Substitutions in a minibinder against a DUF1203 domain-containing protein

The target is a DUF1203 domain-containing protein, or possibly one domain of it: MPSYRVVAVGDRITDVVRKTLLSPGYGHPAHTEVAKGYGPCRQCLRTFSVGQERRILFTYDSFHGRENMPLPGPVFIHEDYCERYPEDGGFPVDMLSHKLTLNAYARGRRLVAQSYVSNGLIEHELERLLAQPDVAYIHVRDTDAGCYDFSIERKSDKQELDESKRSNGGDSHE

The starting binder has 64 residues: MEEIIEEIVEQMLKNEGFSDYDIIENLAKKVLKLLDGYDVDEKEVIKIAARVYAKYFRENGPGY

Modelled complex:
């Protein structure tokens, strides 16, 4: 059981993108294509089969709900419905073979630590970063392209918030 | 005016190419500096920069 949760792009966002082919909040078109690279899909956190799967490129604010001033960037999802990666699924196995950057942020968007990882050593680095009291969340990004992939949070922070406030199962990145 | 902001962002992207994930913020900051003395809203500049960048990324971006 991992001590952290994985936060993929939520169903409400991806449903809107698939229905409208627009980037939510920005209004410009999303772009569909046959996958030209591995991705991943930011909803299910599986890599694309290049040349075989269709994907949607859209603009997404990976800091929504954490920082008032948006910082949008490009993300991919499967064009066809896919199941959102489960928060308790541990680190996405498809991503373990890729060069990843862990950006640890304090509340808001203050970068407090950065770590580069490239092979099965991800769990040690996550534990080290999450042990720092100033760290509120971690962004996982592709090291070569710099694009946002998904977020990681301490399970205890989520558990405490859920017990006091959460009344539905909605995506918190809405 | 939106068209002026779009044109500035387009020229900046042609000159800079791709960078890190902060590119839209950096473009918006440069636009705001160039348009100092005009009453432009930062969030609106970010929206326009994101729109122009999305087109640029689609046409020229990596296949990740």
């Amino acid at each position: 059981m991992p001590s952290y949760r994985v936060v993929a792009v939520g169903d409400r966002i991806t449903d809107v993108v698939r229905k409208t082919l627009l980037s939510p909040g920005y209004g410009h078109p999303a772009h569909t294509e046959v996958a030209k690279g591995y991705g991943p899909c930011r909803q299910c956190l599986r890599t694309f089969s290049v040349g075989q799967e269709r994907r949607i490129l859209f603009t997404y604010d990976s800091f929504h709900g954490r920082e008032n001033m948006p910082l949008p960037g490009p993300v991919f999802i499967h064009e066809d419905y896919c199941e959102r990666y489960p928060e308790d699924g541990g680190f996405p196995v498809d991503m373990l073979s890729h060069k990843l950057t862990l950006n640890a942020y304090a509340r808001g968007r203050r970068l407090v630590a950065q770590s580069y990882v490239s092979n099965g050593l991800i769990e040690h680095e996550l534990e080290r970063l999450l042990a720092q009291p100033d760290v509120a969340y971690i962004h996982v990004r592709d090291t070569d392209a710099g694009c946002y992939d998904f977020s990681i949070e301490r399970k205890s922070d989520k558990q405490e918030l859920d017990e006091s406030k959460r009344s539905n199962g909605g995506d918190s990145h809405e | 005016m939106e068209e002026i902001i779009e044109e500035i962002v387009e020229q900046m992207l042609k000159n800079e190419g791709f960078s890190d994930y902060d590119i839209i913020e950096n473009l918006a900051k440069k636009v705001l500096k160039l348009l100092d003395g005009y009453d432009v809203d930062e969030k609106e500049v970010i929206k326009i920069a994101a729109r122009v960048y999305a087109k640029y990324f689609r046409e020229n971006g990596p296949g990740y």

The target site combines strand residues, including His31, Leu57, Phe58, Pro74 and Arg141, with loops around Tyr26 and His28, Met69 to Pro72, and Thr143 to Ala145. All structures and binding effects here come from computation, not experiment. Each trial alters the best design so far, the incumbent, and substitutions always refer to the binder. The starting design has no reliably predicted position on the target.

What does Ile46Ser/Ala54Val do in helix 3? The pair is predicted to make no real difference. One side chain becomes smaller and polar, the other larger and branched, but the binder has no dependable placement before or after, so there are no contacts to compare.

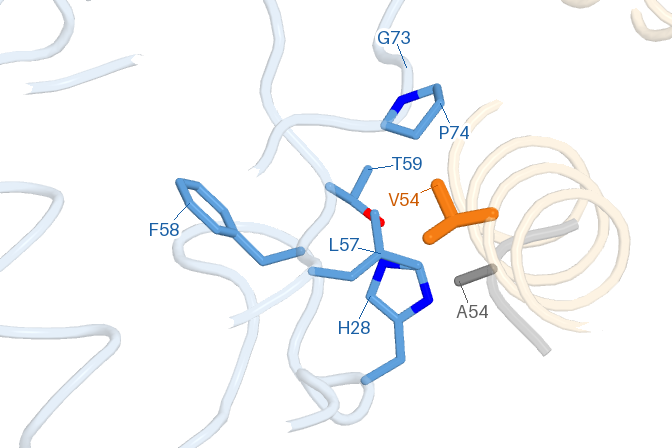
Ala54Val near target His28, Leu57, Phe58 and Pro74, with the old side chain gray, the new one orange and target residues blue. These views use one predicted model apiece and draw its polar contacts as dashes; some don't hold up in repeat predictions, and the text doesn't count them.

How does Phe57Tyr, on the same helix, fare? Predicted binding is essentially unchanged. The ring gains a hydroxyl, but the binder's position remains uncertain, and the starting design stays.

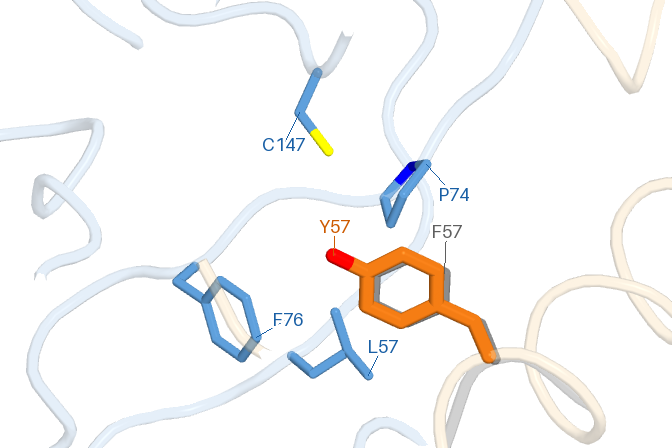
Phe57Tyr with target Leu57, Pro74, Phe76 and Cys147.

What follows from Tyr53Arg, also in helix 3? The variant is expected to bind no better and no worse. Exchanging an aromatic ring for a long, positive side chain leaves the complex unresolved.

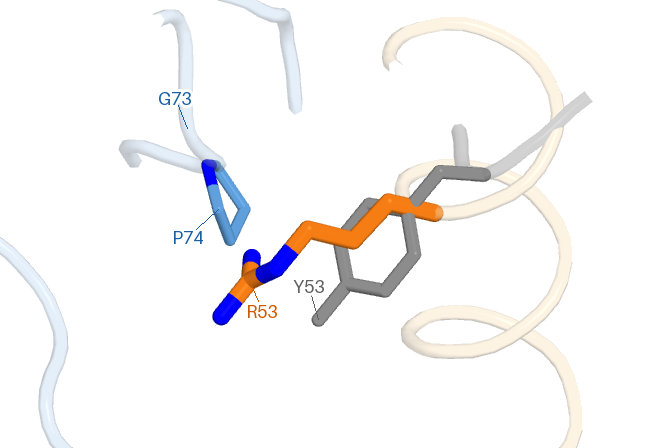
Tyr53Arg with target Gly73 and Pro74.

What about Tyr64Phe, in the binder's terminal loop? This substitution is predicted to be neutral. With no trustworthy pose for either design, the result says little about the value of the deleted hydroxyl.

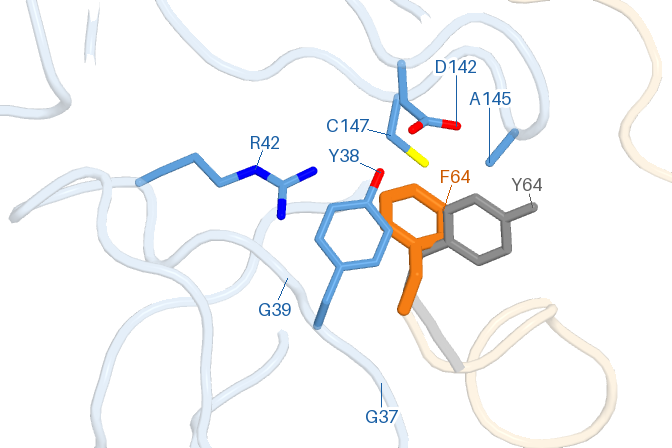
Tyr64Phe with target Tyr38, Gly39, Asp142 and Ala145.

How does Tyr53Gln compare with the starting design? It is predicted to be advantageous and becomes the incumbent. The binder now has a credible pose, in which Gln53 just brushes target Gly73 and Pro74. So faint a contact hardly explains the gain. Since arginine did not help, a plausible inference is that a smaller, uncharged side chain lets helix 3 settle against the target.

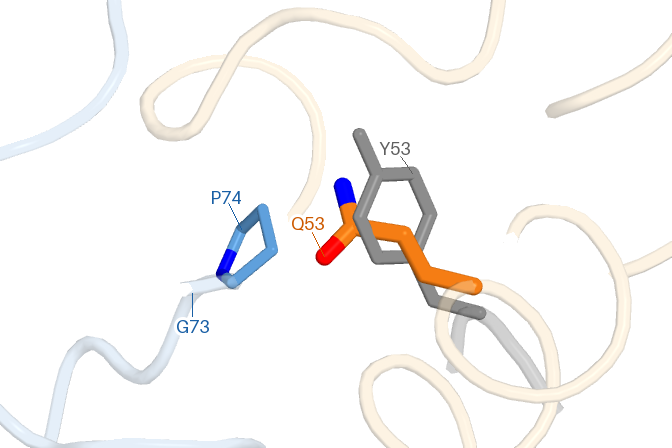
Tyr53Gln with target Gly73 and Pro74.

With Gln53 in place, what is the effect of Arg51Leu? The variant is expected to be a much weaker binder. Arg51, in helix 3, lies against target His28, and with leucine the binder no longer docks reliably. Leucine lacks both the reach and the charge of arginine, and either could matter.

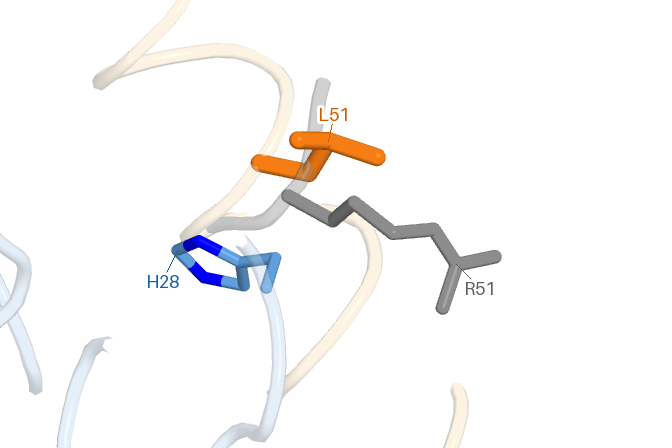
Arg51Leu with target His28.

And Arg51Glu? This is predicted to be damaging, though less so than leucine. Glutamate is polar but shorter than arginine and opposite in charge, and the pose that held Arg51 against target His28 again becomes uncertain. Polarity alone seems insufficient.

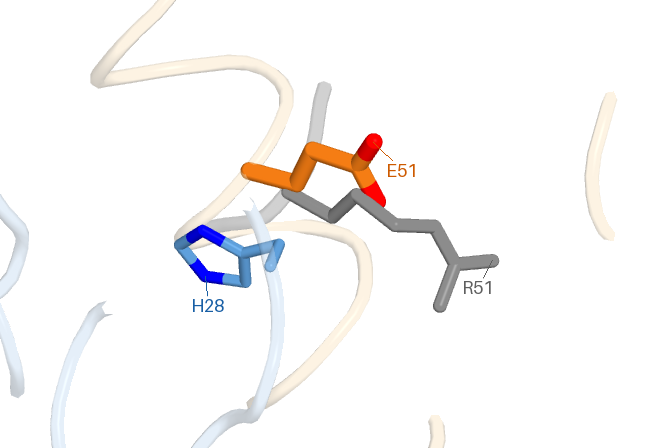
Arg51Glu with target His28.

One helical turn away, what does Lys47Leu do? The prediction is that it is severely damaging. Lys47 rests on target Tyr26, and the leucine variant has no settled pose. Lysine can lay its flexible chain along an aromatic ring while keeping its charged tip in water, which leucine cannot imitate.

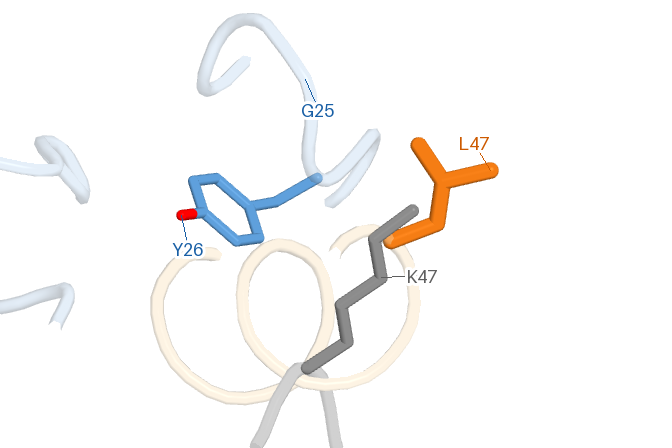
Lys47Leu, overlaid on the earlier design's pose, with target Gly25 and Tyr26.

What happens with Ala50Gln? A far weaker binder is expected. Ala50, in helix 3, sits against target Pro72, and glutamine leaves the binder without a dependable placement. Where a methyl group already reaches the target, there is probably little room for a longer polar side chain.

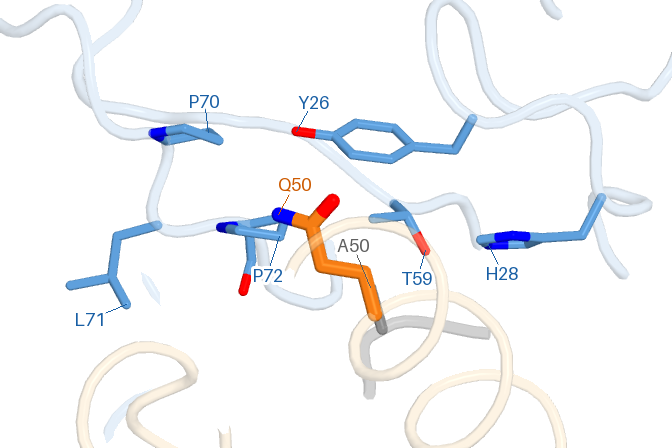
Ala50Gln, overlaid on the earlier design's pose, with target Tyr26, His28, Thr59 and Pro72.

How does Lys47Asn turn out? It is expected to give a weaker binder, although the loss is smaller than with leucine. The pose with lysine on target Tyr26 gives way to an uncertain one. Asparagine is polar, but short, uncharged and less suited to a helix.

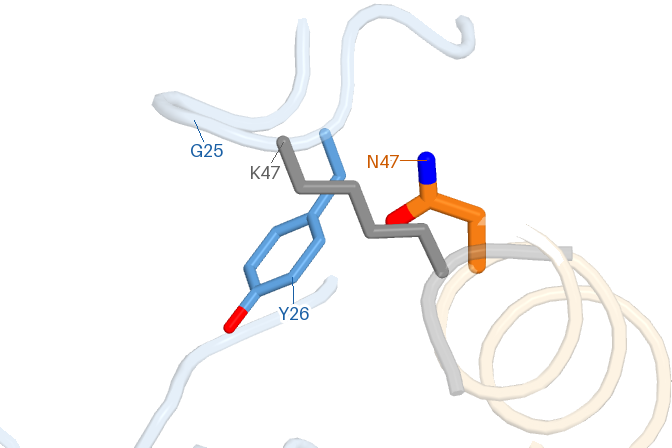
Lys47Asn with target Gly25 and Tyr26.

What of Lys47Ile? Isoleucine is predicted to be very damaging, and no reliable pose remains. Both hydrophobic replacements fare worse than asparagine, which suggests that the spot beside target Tyr26 prefers a polar residue, and a long, positive one most of all. The Gln53 design remains the incumbent.

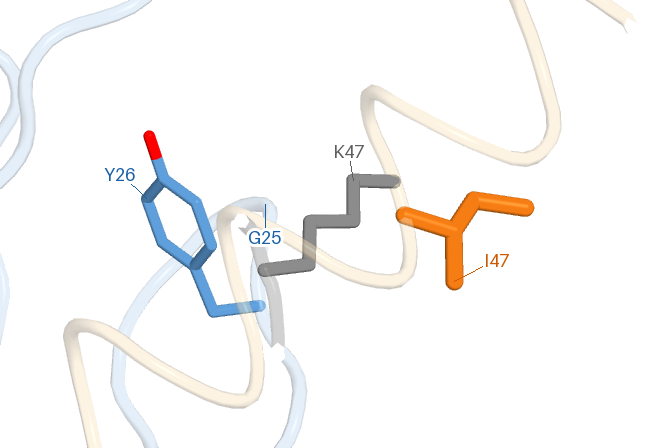
Lys47Ile, overlaid on the earlier design's pose, with target Gly25 and Tyr26.

What does Ala54Leu bring to helix 3? The variant is expected to be a stronger binder and takes over as incumbent. Alanine contacts target His28, whereas leucine reaches target His31, Leu57, Phe58 and Pro74. Filling this largely hydrophobic patch probably outweighs the loosening of binder Ala50 from target Pro72. The earlier valine is no fair comparison, since it came with Ile46Ser in a design without a reliable pose.

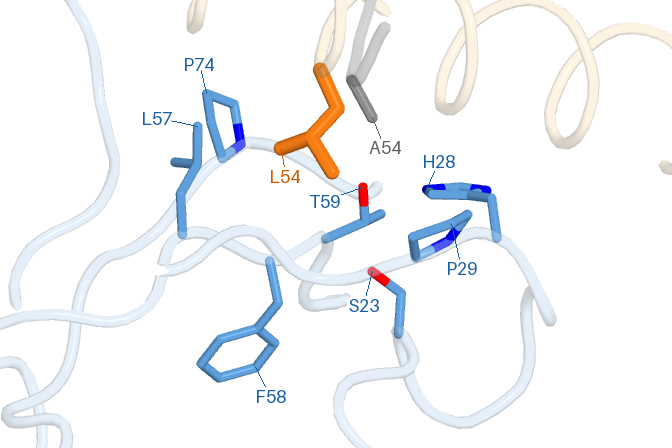
Ala54Leu with target His28, Leu57, Phe58 and Pro74.

With Gln53 and Leu54 carried forward, how does Ala50Glu perform? It is predicted to be strongly damaging. Ala50 now only grazes target His28, Thr59 and Pro72, yet with glutamate the binder has no clear placement. As neutral glutamine also cost heavily, size is a likelier shared cause than charge. A light contact need not mean spare room.

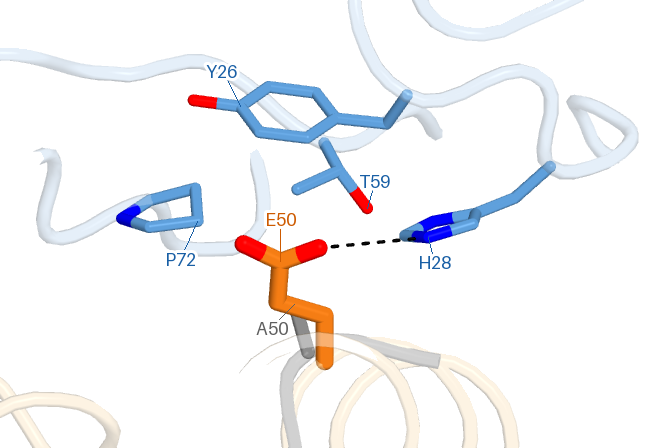
Ala50Glu with target Tyr26, His28, Thr59 and Pro72.

What results from Ser19Met/Tyr21Glu, in a loop and the adjoining helix 2? The pair is predicted to be tolerated, with no clear gain, and is not kept. Ser19 skims target Asp144, while Met19 skims target Ala145 and Gly146. Tyr21 lies on target Arg141; Glu21 keeps that contact, adds a salt bridge to it, and hydrogen-bonds to target Asn103 and Tyr105. Binder Ala50 also returns to target Pro72. The new polar bonds may only repay the cost of taking charged groups out of water, but the two substitutions cannot be judged separately.

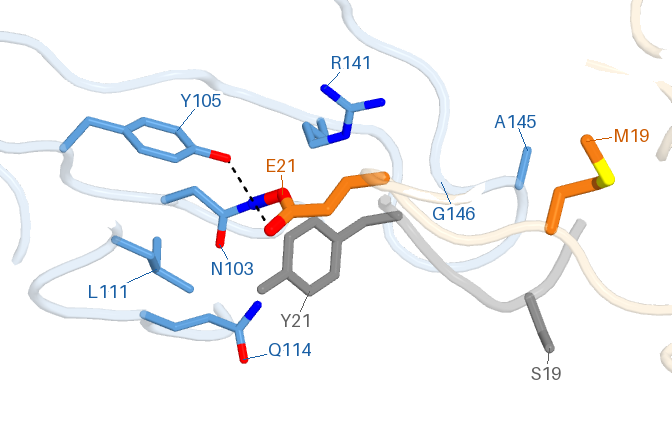
Ser19Met/Tyr21Glu with target Asn103, Tyr105, Arg141, Ala145 and Gly146.

What does Glu42Ile do near the start of helix 3? It too is predicted to be tolerated, and the incumbent stays. Both side chains touch target Met69, and binder Asp20 gains a contact with target Pro74. Isoleucine might seem the natural partner for methionine, but the carbon stem of glutamate apparently serves as well.

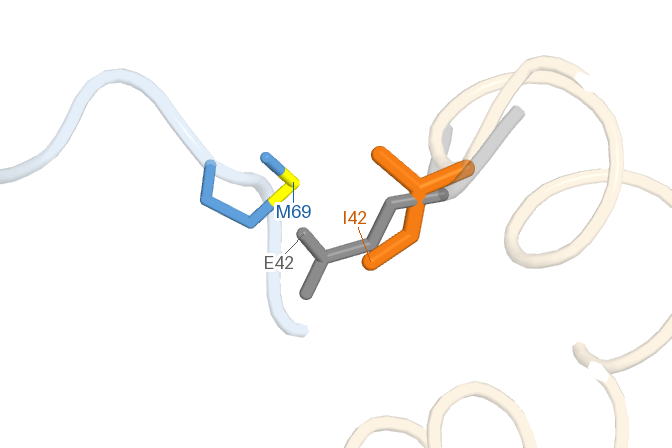
Glu42Ile with target Met69.

How does Arg51Gln fare on this incumbent? A weaker binder is expected. Glutamine still lies against target His28, and binder Ala50 regains target Pro72, so the contacts do not account for the loss. Like leucine and glutamate, glutamine gives up both length and positive charge.

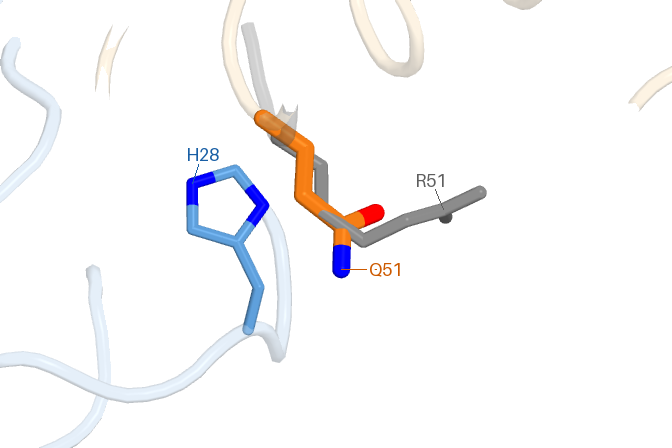
Arg51Gln with target His28.

What is the effect of Val9Ala/Gly61Leu, in helix 1 and the terminal loop? This variant is expected to be a much stronger binder and becomes the incumbent. Neither position touches the target consistently, before or after, but the interface shifts. Binder Tyr21 gains target Thr101 and Thr143, and binder Ile24 gains target Ala145. Meanwhile binder Glu25, Leu54 and Tyr64 lose target Leu71, His31 and Cys147, respectively. The effect is presumably indirect, perhaps through altered helix packing or a less flexible loop, and cannot be assigned to either substitution alone.

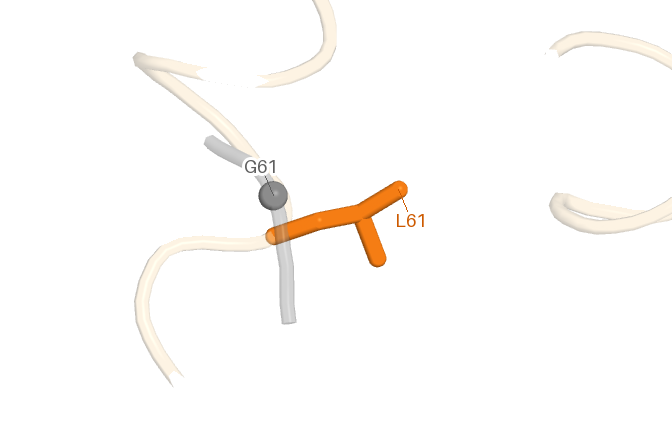
Gly61Leu, with no target residue close enough to be drawn.

With Ala9 and Leu61 included, what does Arg51Lys do? Lysine is predicted to be tolerated, without improving on the incumbent. It lies against target His28 as arginine does, while binder Gln53 and Leu54 pick up target Pro74 and His31, respectively. Of the replacements tried here, only lysine preserves predicted binding, suggesting that a long, positive side chain is what counts.

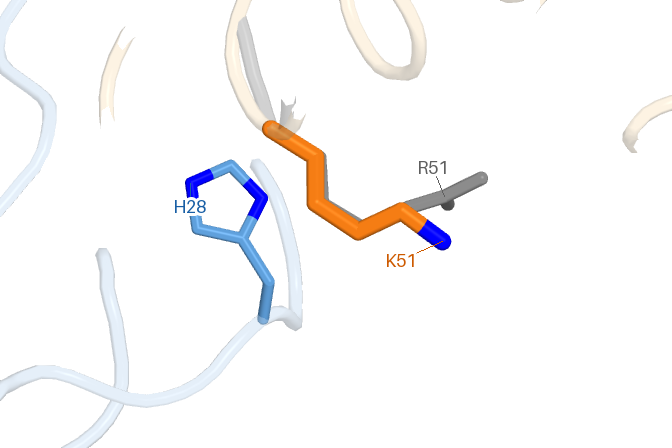
Arg51Lys with target His28.

The best design overall carries Val9Ala/Tyr53Gln/Ala54Leu/Gly61Leu. It has a confidently modelled interface and is expected to be a far stronger binder than the starting design: MEEIIEEIAEQMLKNEGFSDYDIIENLAKKVLKLLDGYDVDEKEVIKIAARVQLKYFRENLPGY

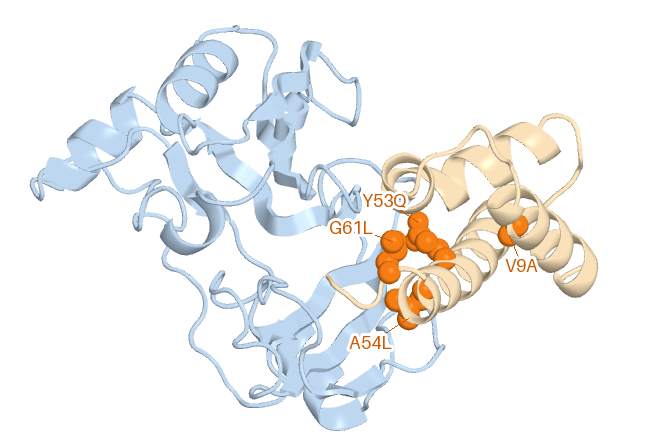
The whole final complex, with the target pale blue, the binder pale orange and side chains that differ from the start as orange spheres.

What does this target want from a binder? The predictions favor a closely fitted helix 3, with leucine at binder position 54 against target Leu57, Phe58 and Pro74, and alanine at 50 against target Pro72. They favor long, positive side chains alongside: lysine at 47 on target Tyr26, and arginine or lysine at 51 on target His28. Glutamine is preferred to tyrosine or arginine at 53, while 42 accepts glutamate or isoleucine. Away from the contact surface, Ala9 and Leu61 are favored as a pair.

Other modelled contacts complete the interface, though the trials do not establish which side chains are best for them. In helix 3, binder Ile46 meets target Met69, Pro70 and Pro72, binder Phe57 meets target Leu57, Pro74, Phe76 and Cys147, and binder Arg58 meets target His31 and Leu57. In helix 2, Tyr21 and Ile24 cover much of the target's Arg141 to Cys147 stretch, and Glu25 forms a salt bridge with target Arg141 and a hydrogen bond with target Asn103. The backbone of binder Tyr64 hydrogen-bonds to target Tyr38, Gly39 and Arg55.

The predictions argue against larger polar residues at binder position 50, and against giving up the long, positive side chains at 47 and 51, especially for branched hydrophobic ones.